The target is a protein from a Caldilineaceae bacterium, annotated as an antibiotic biosynthesis monooxygenase; the sequence here may be one domain of it. The binder is an 84-residue minibinder.

Target sequence: MTHARFVYVHLQPDKIDNAIALFRHTILPATQEQTGFQGARLLVDRTSAQGVIVTLWESEAAMHATEASGYLGEQLAKLGELFSAPPTRAAYELAISV

Starting binder: MELERIRRAMRRAGIPESVIEAAGRAASDDRLMRRFARGAEARQVLSSLSPSAVRLFDAFFTLLREGRSPYSPEELDELFREFR

This is the structural model for those sequences.
């Protein structure tokens, strides 16, 4: 069953565009190589400098493998200098998609 | 969209020539793209640029990779004027 990971990021207000560029050009290319990757979204609220990284995985096991291997931590570290607070995360089964 | 105008603006914005060249090579080669995406220099540069400079780089790389910019023509014209 497809699973989604939500990573809630807190960005420095003057670094929002930097985070978008890093995600597009360094994180996404690497993430597309991970087994079971199904897609991603980066959501931003420019007023609050809050963001959400959504990644979709073909199974719960594929999603958890990216955590167990250290891959997720490695990718979040690429954005670390841009954070104003540590990220948090949650995971969900994708029950309905249109 | 004039790629040479964008390259010139990026130099004026202070983006290192090595990064501009590496991005240009990576745009046409998936193995070089993966190396660029994993590179510490690319990360360091992208994390430290001003908002306007990082938008120039984003436009450059996306245009080379995808044939279109993530920014409107009006937004691009503003960036060109800023780094004239």
């Amino acid at each position: 069953m497809t699973h989604a990971r939500f990573v809630y990021v807190h960005l420095q207000p003057d670094k929002i565009d930097n985070a978008i560029a890093l995600f597009r050009h360094t994180i996404l290319p690497a993430t597309q190589e991970q087994t079971g990757f199904q897609g991603a979204r980066l959501l931003v609220d420019r007023t609050s400098a809050q963001g959400v990284i959504v990644t979709l995985w073909e199974s719960e096991a594929a999603m958890h493998a990216t955590e167990a291997s250290g891959y997720l931590g490695e990718q979040l570290a690429k954005l670390g200098e841009l954070f104003s607070a540590p990220p948090t995360r949650a995971a969900y089964e994708l029950a309905i998609s249109v | 969209m004039e790629l040479e105008r964008i390259r010139r603006a990026m130099r004026r914005a202070g983006i290192p020539e090595s990064v501009i060249e590496a991005a240009g090579r990576a745009a046409s080669d998936d193995r070089l793209m993966r190396r660029f995406a994993r590179g510490a220099e690319a990360r360091q540069v992208l994390s430290s640029l001003s908002p306007s400079a990082v938008r120039l780089f984003d436009a450059f790389f996306t245009l080379l990779r995808e044939g279109r910019s993530p920014y409107s023509p009006e937004e691009l014209d503003e960036l060109f004027r800023e780094f004239r």

The site is mostly helical. One stretch of the target presents D17, N18, A21, L22, R24, H25, T26, P29 and E33, with K15 in a nearby loop and K78 on another helix. The binder faces it with helices 3, 4 and 5.

All structures and binding effects described here come from computation, with no measurements behind them. Each round makes a pair of changes to the reference, the best design so far, so an outcome belongs to the pair.

## Round 1: Q44E and V54A

The binder's Q44, in helix 4, has no steady contact with the target. V54, in helix 5, rests against the target's D17 and N18. The variant is expected to be a much stronger binder and becomes the reference.

E44 still makes no lasting contact. A54 keeps valine's partners, and the binder's D58 now reaches the target's A21. A smaller side chain may let helix 5 sit closer, though the new charge at 44 could also contribute.

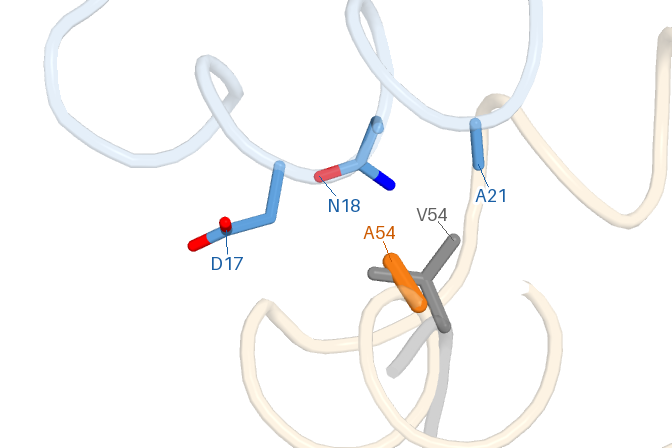
V54A beside target D17, N18 and A21, with the old side chain in gray, the new one in orange and target residues in blue. In every panel, a dashed line is a polar contact in that particular model; the text follows the consensus of the predictions, so the two can differ.

## Round 2: A37Y and D58Y

A37, in helix 3, lies against the target's T26 and P29. D58, in helix 5, touches A21, forms a salt bridge with R24 and hydrogen-bonds to H25. Putting tyrosine at both is a large predicted loss.

The variant has no reliable modelled position on the target. A ring may not fit where alanine sat, and tyrosine cannot supply aspartate's negative charge.

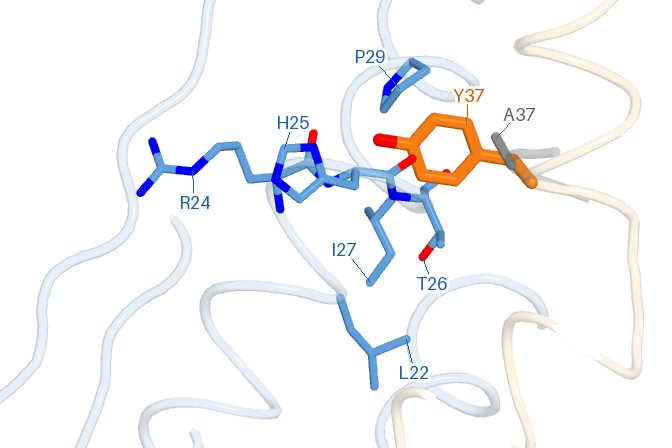
A37Y laid onto the reference pose, near target H25, T26 and P29.

## Round 3: A37H and S48E

A37 again starts against the target's T26 and P29, while S48, in helix 4, only grazes K15 and N18. This pair is expected to hurt badly.

The binding geometry becomes uncertain. A second ring at 37 faring poorly suggests that space there is tight, although the glutamate may share responsibility.

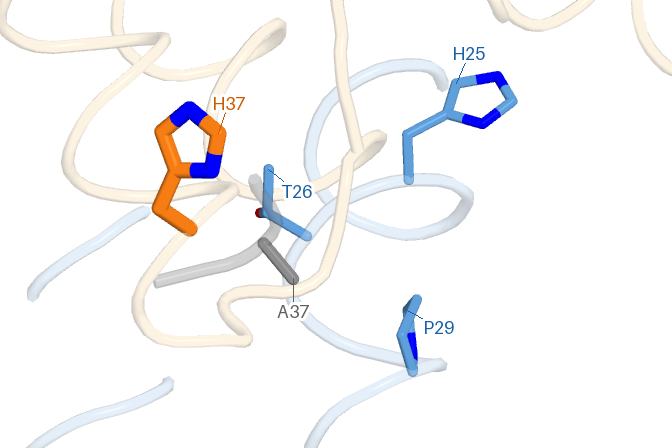
A37H laid onto the reference pose, with target H25, T26 and P29.

## Round 4: R34A and R55H

R34, in helix 3, forms a salt bridge with the target's E33. R55, in helix 5, forms one with D17, though it also lies near the target's like-charged R46. The variant is predicted to bind far worse.

No dependable pose emerges. Alanine has no charge and histidine is mostly neutral, so the binder probably loses its charge pairing at both ends of the site.

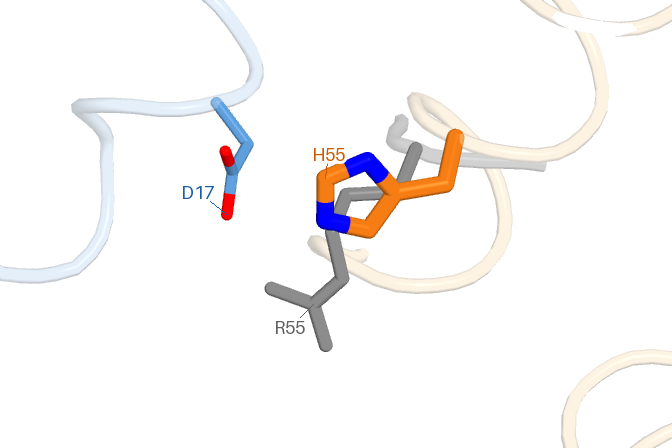
R55H next to target D17.

## Round 5: F36Y and F57N

Both phenylalanines meet the target's H25: F36 lightly from helix 3, F57 more fully from helix 5. The result is a large predicted loss.

Y36 and N57 each hydrogen-bond to H25, and Y36 also leans against it. The binder's L46 gains contact with H25, and its T62 bonds to R24. These additions do not explain the loss. Perhaps asparagine gives up nonpolar packing that supports the binder's own helices.

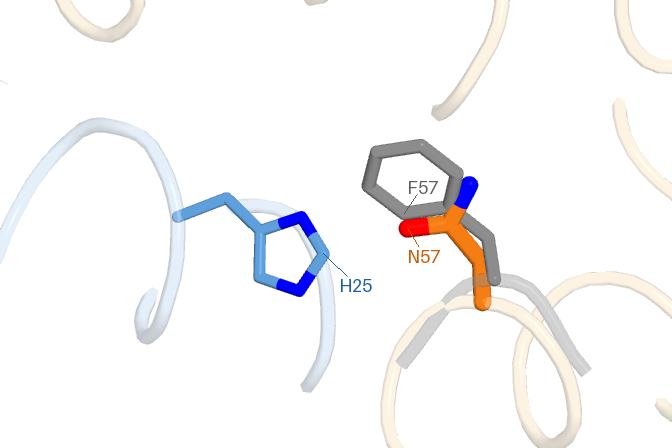
F57N next to target H25.

## Round 6: A37S and R38N

In helix 3, A37 touches the target's T26 and P29, and R38 forms a salt bridge with E33. The new design is predicted to bind better and takes over as the reference.

S37 keeps T26, leaves P29 and makes a backbone hydrogen bond with K78, which N38 brushes. The binder's T62 now touches R24, and its R55 is no longer close to the target's R46. A small shift in seating, with less positive charge near K78, may outweigh the lost salt bridge.

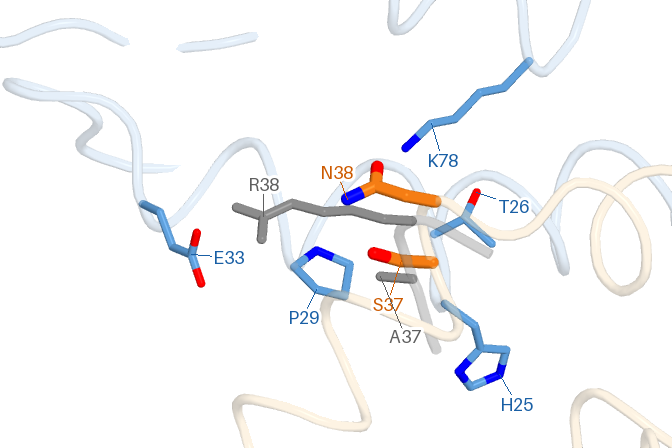
A37S and R38N among target T26, P29, E33 and K78.

## Round 7: R43Y and L46V

In helix 4, R43 lies along the target's K78. L46 touches L22 and makes a backbone hydrogen bond with N18. A much weaker binder is expected.

Y43 reaches both L22 and K78, V46 keeps leucine's partners, and the binder's T62 loses R24. So little changes that the cause is unclear. Valine branches at its beta carbon and suits helices less well than leucine, which may matter here.

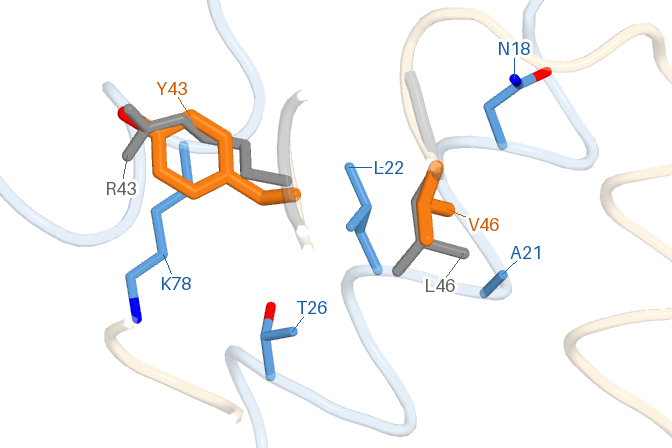
L46V and R43Y with target N18, L22 and K78.

## Round 8: M33Q and R55V

M33, in helix 3, spans the target's H25 and P29, and R55 rests against D17. These changes are expected to hurt considerably.

Q33 hydrogen-bonds to the backbone of H25 but gives up methionine's packing. V55 still touches D17, with no charge to complement it. The binder's S37 loses its bond to K78, and T62 loses R24 and H25, suggesting that the interface loosens more widely.

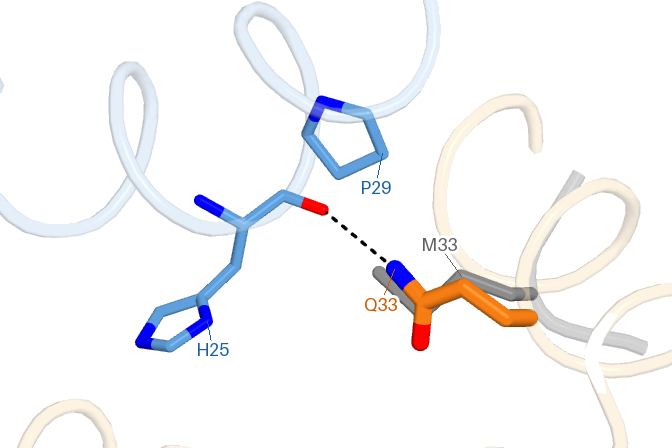
M33Q beside target H25 and P29.

## Round 9: S37A and R43I

S37 touches the target's T26 and makes a backbone hydrogen bond with K78, while R43 lies against K78. The pair gives a predicted gain, and both changes enter the reference.

The restored A37 keeps both interactions, so neither needs serine's hydroxyl. I43 contacts L22 as well as K78. Isoleucine plausibly suits this patch because it covers leucine and the hydrocarbon stem of lysine without bringing a competing positive charge.

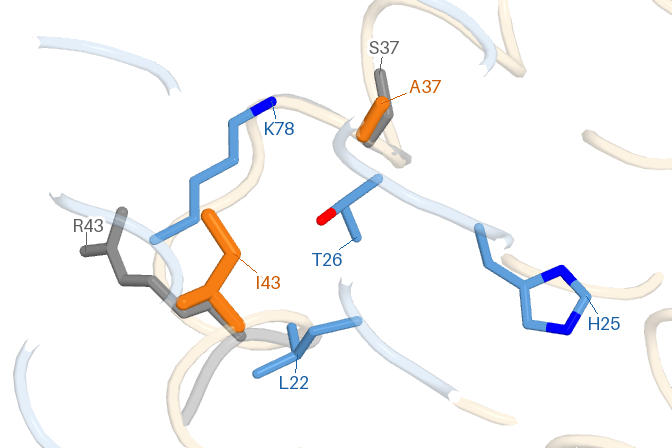
S37A and R43I with target L22, T26 and K78.

## Round 10: I43A and L46I

I43 bridges the target's L22 and K78. L46 also touches L22, and its backbone bonds to N18. The variant is predicted to bind much worse.

A43 hardly reaches L22 and loses K78, probably leaving the patch uncovered. I46 keeps the old contacts and adds A21. Like valine, though, it is beta-branched, so it may also carry a cost.

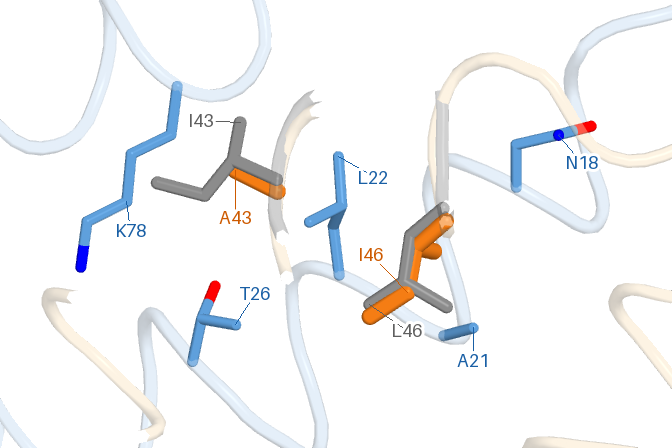
L46I and I43A near target N18, A21, L22 and K78.

## Round 11: L49F and F57E

L49, in the loop after helix 4, makes a backbone hydrogen bond with the target's N18. F57 now only skims H25. The predicted loss is large.

The complex cannot be modelled with confidence. Both polar replacements at 57 have accompanied losses, consistent with a role in the binder's core, but the bulkier F49 could also disturb the loop.

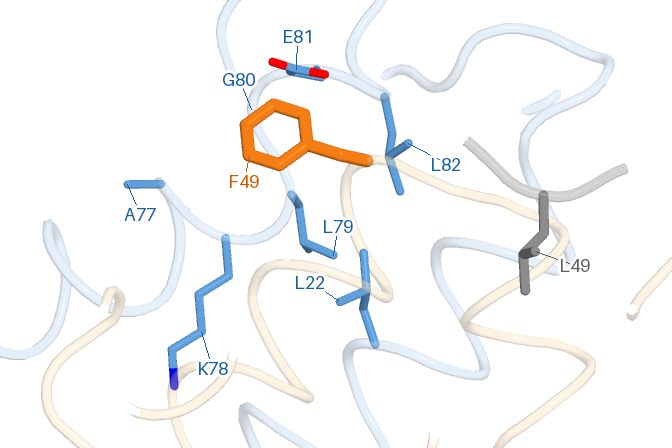
L49F laid onto the reference pose, with target L22, K78, E81 and L82.

## Round 12: M33L and D58I

M33 covers the target's H25 and P29. D58 touches A21, pairs with R24 and hydrogen-bonds to H25. This design is expected to be a far weaker binder.

Its placement on the target is unresolved. Isoleucine can offer neither the salt bridge nor a side-chain hydrogen bond, a likely cause that obscures any effect of L33.

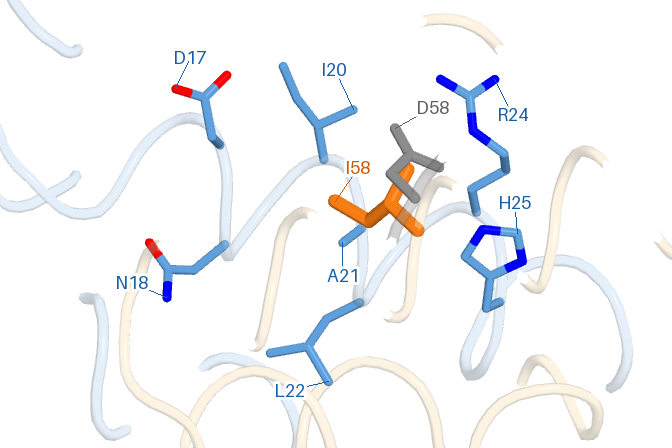
D58I laid onto the reference pose, near target A21, R24 and H25.

## Round 13: N38D and P51Q

N38 hydrogen-bonds to the target's K78. P51, early in helix 5, lightly touches D14 and D17. Together the changes are expected to hurt a great deal.

D38 forms a salt bridge with K78. Q51 bonds to the backbone of P13, I16 and D17 and lies against D14, K15 and D17. The binder's A37 gains P29 and I43 gains T26. However, its S47 loses a backbone bond to N18, T62 loses R24 and H25, and R55 again approaches the target's R46. The new contacts may pull the binder out of a better overall fit.

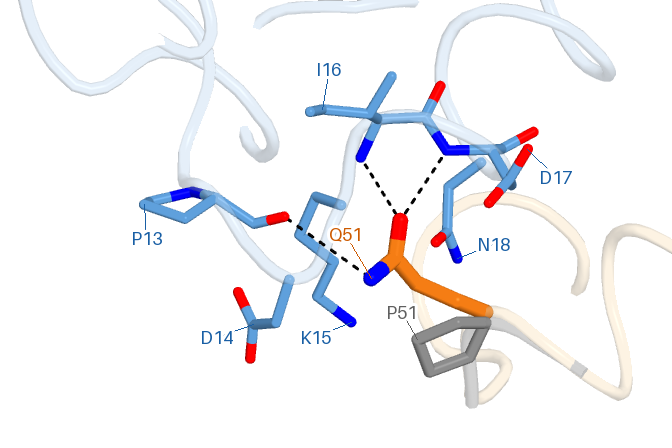
P51Q beside target residues P13 through N18.

## Round 14: D58V and P70A

D58 engages the target's A21, R24 and H25, and P70, in a loop beyond helix 5, also touches R24. The variant is predicted to bind far worse.

No trustworthy pose is found. Both changes affect partners of R24, and every replacement of D58 so far has accompanied a large loss, pointing to a need for its carboxylate.

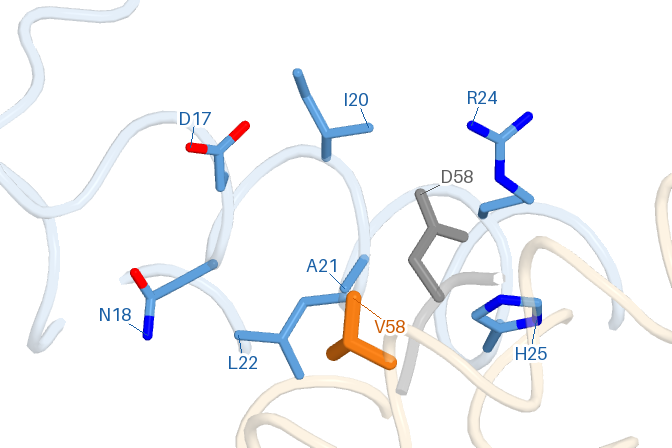
D58V laid onto the reference pose, with target A21, R24 and H25.

## Round 15: R55E and R65Q

In helix 5, R55 forms a salt bridge with the target's D17, while R65 hydrogen-bonds to H25 and the backbone of R24. A large loss is predicted.

The modelled arrangement is again unreliable. Glutamate would likely repel D17, and the shorter glutamine may not reach arginine's partners.

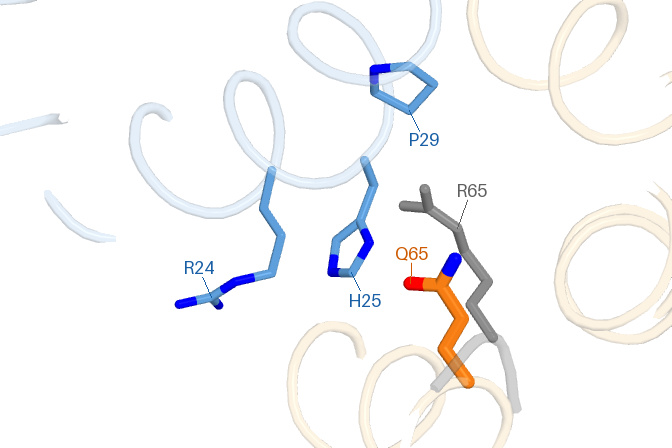
R65Q near target R24, H25 and P29.

## Round 16: S48L and F61G

S48 sits at the fringe of the target's K15 and N18, and F61, in helix 5, lies against H25. The pair is expected to make a much weaker binder.

There is no settled pose to inspect. Glycine removes the ring beside H25 and tends to destabilize helices, while leucine may fit poorly at a polar edge.

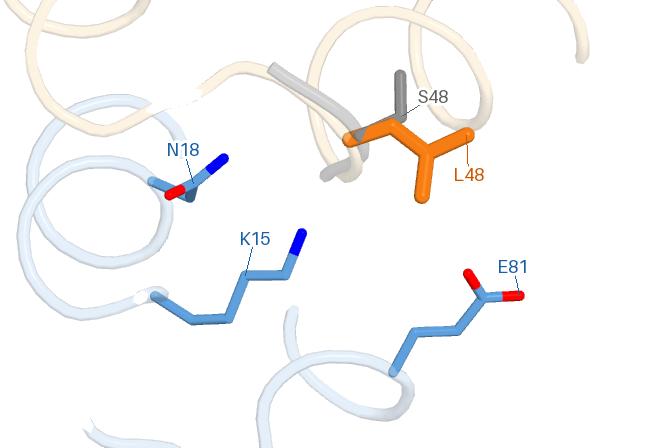
S48L laid onto the reference pose, with target K15, N18 and E81.

## What this target wants

The best design is the one from round 9. It differs from the start by R38N, R43I, Q44E and V54A, has a confidently modelled interface, and is predicted to bind far better.

Final binder: MELERIRRAMRRAGIPESVIEAAGRAASDDRLMRRFANGAEAIEVLSSLSPSAARLFDAFFTLLREGRSPYSPEELDELFREFR

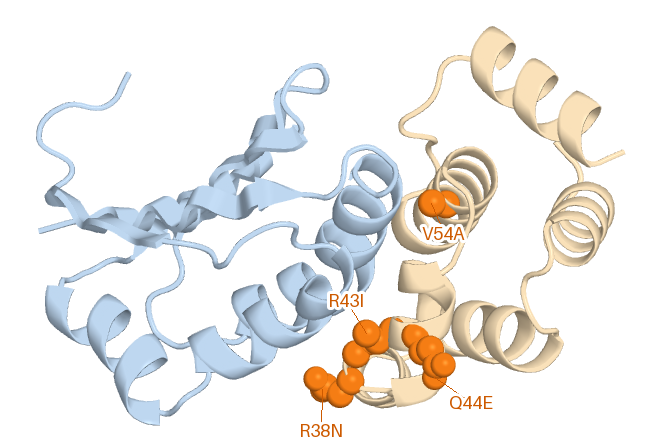
The final complex, with the target pale blue, the binder pale orange and side chains that differ from the start as orange spheres.

Because changes came in pairs, preferences at single positions are inferences. The predictions favor keeping the binder's D58 at the target's R24 and H25, supported by F61, T62, R65 and P70. They also favor arginines at 34 and 55, facing the target's E33 and D17.

Between these charged points, the favored binder has small side chains at 37 and 54, methionine at 33 over the target's H25 and P29, and neutral asparagine at 38 near K78. Isoleucine at 43 and leucine at 46 cover the target's L22, while the backbone of binder residues 46, 47 and 49 bonds to N18.

The predictions argue against rings at 37, beta branching at 46, polar residues at 57, glycine at 61 and removing the charges at 55 and 58. They also caution against adding hydrogen bonds or salt bridges at the expense of the existing fit.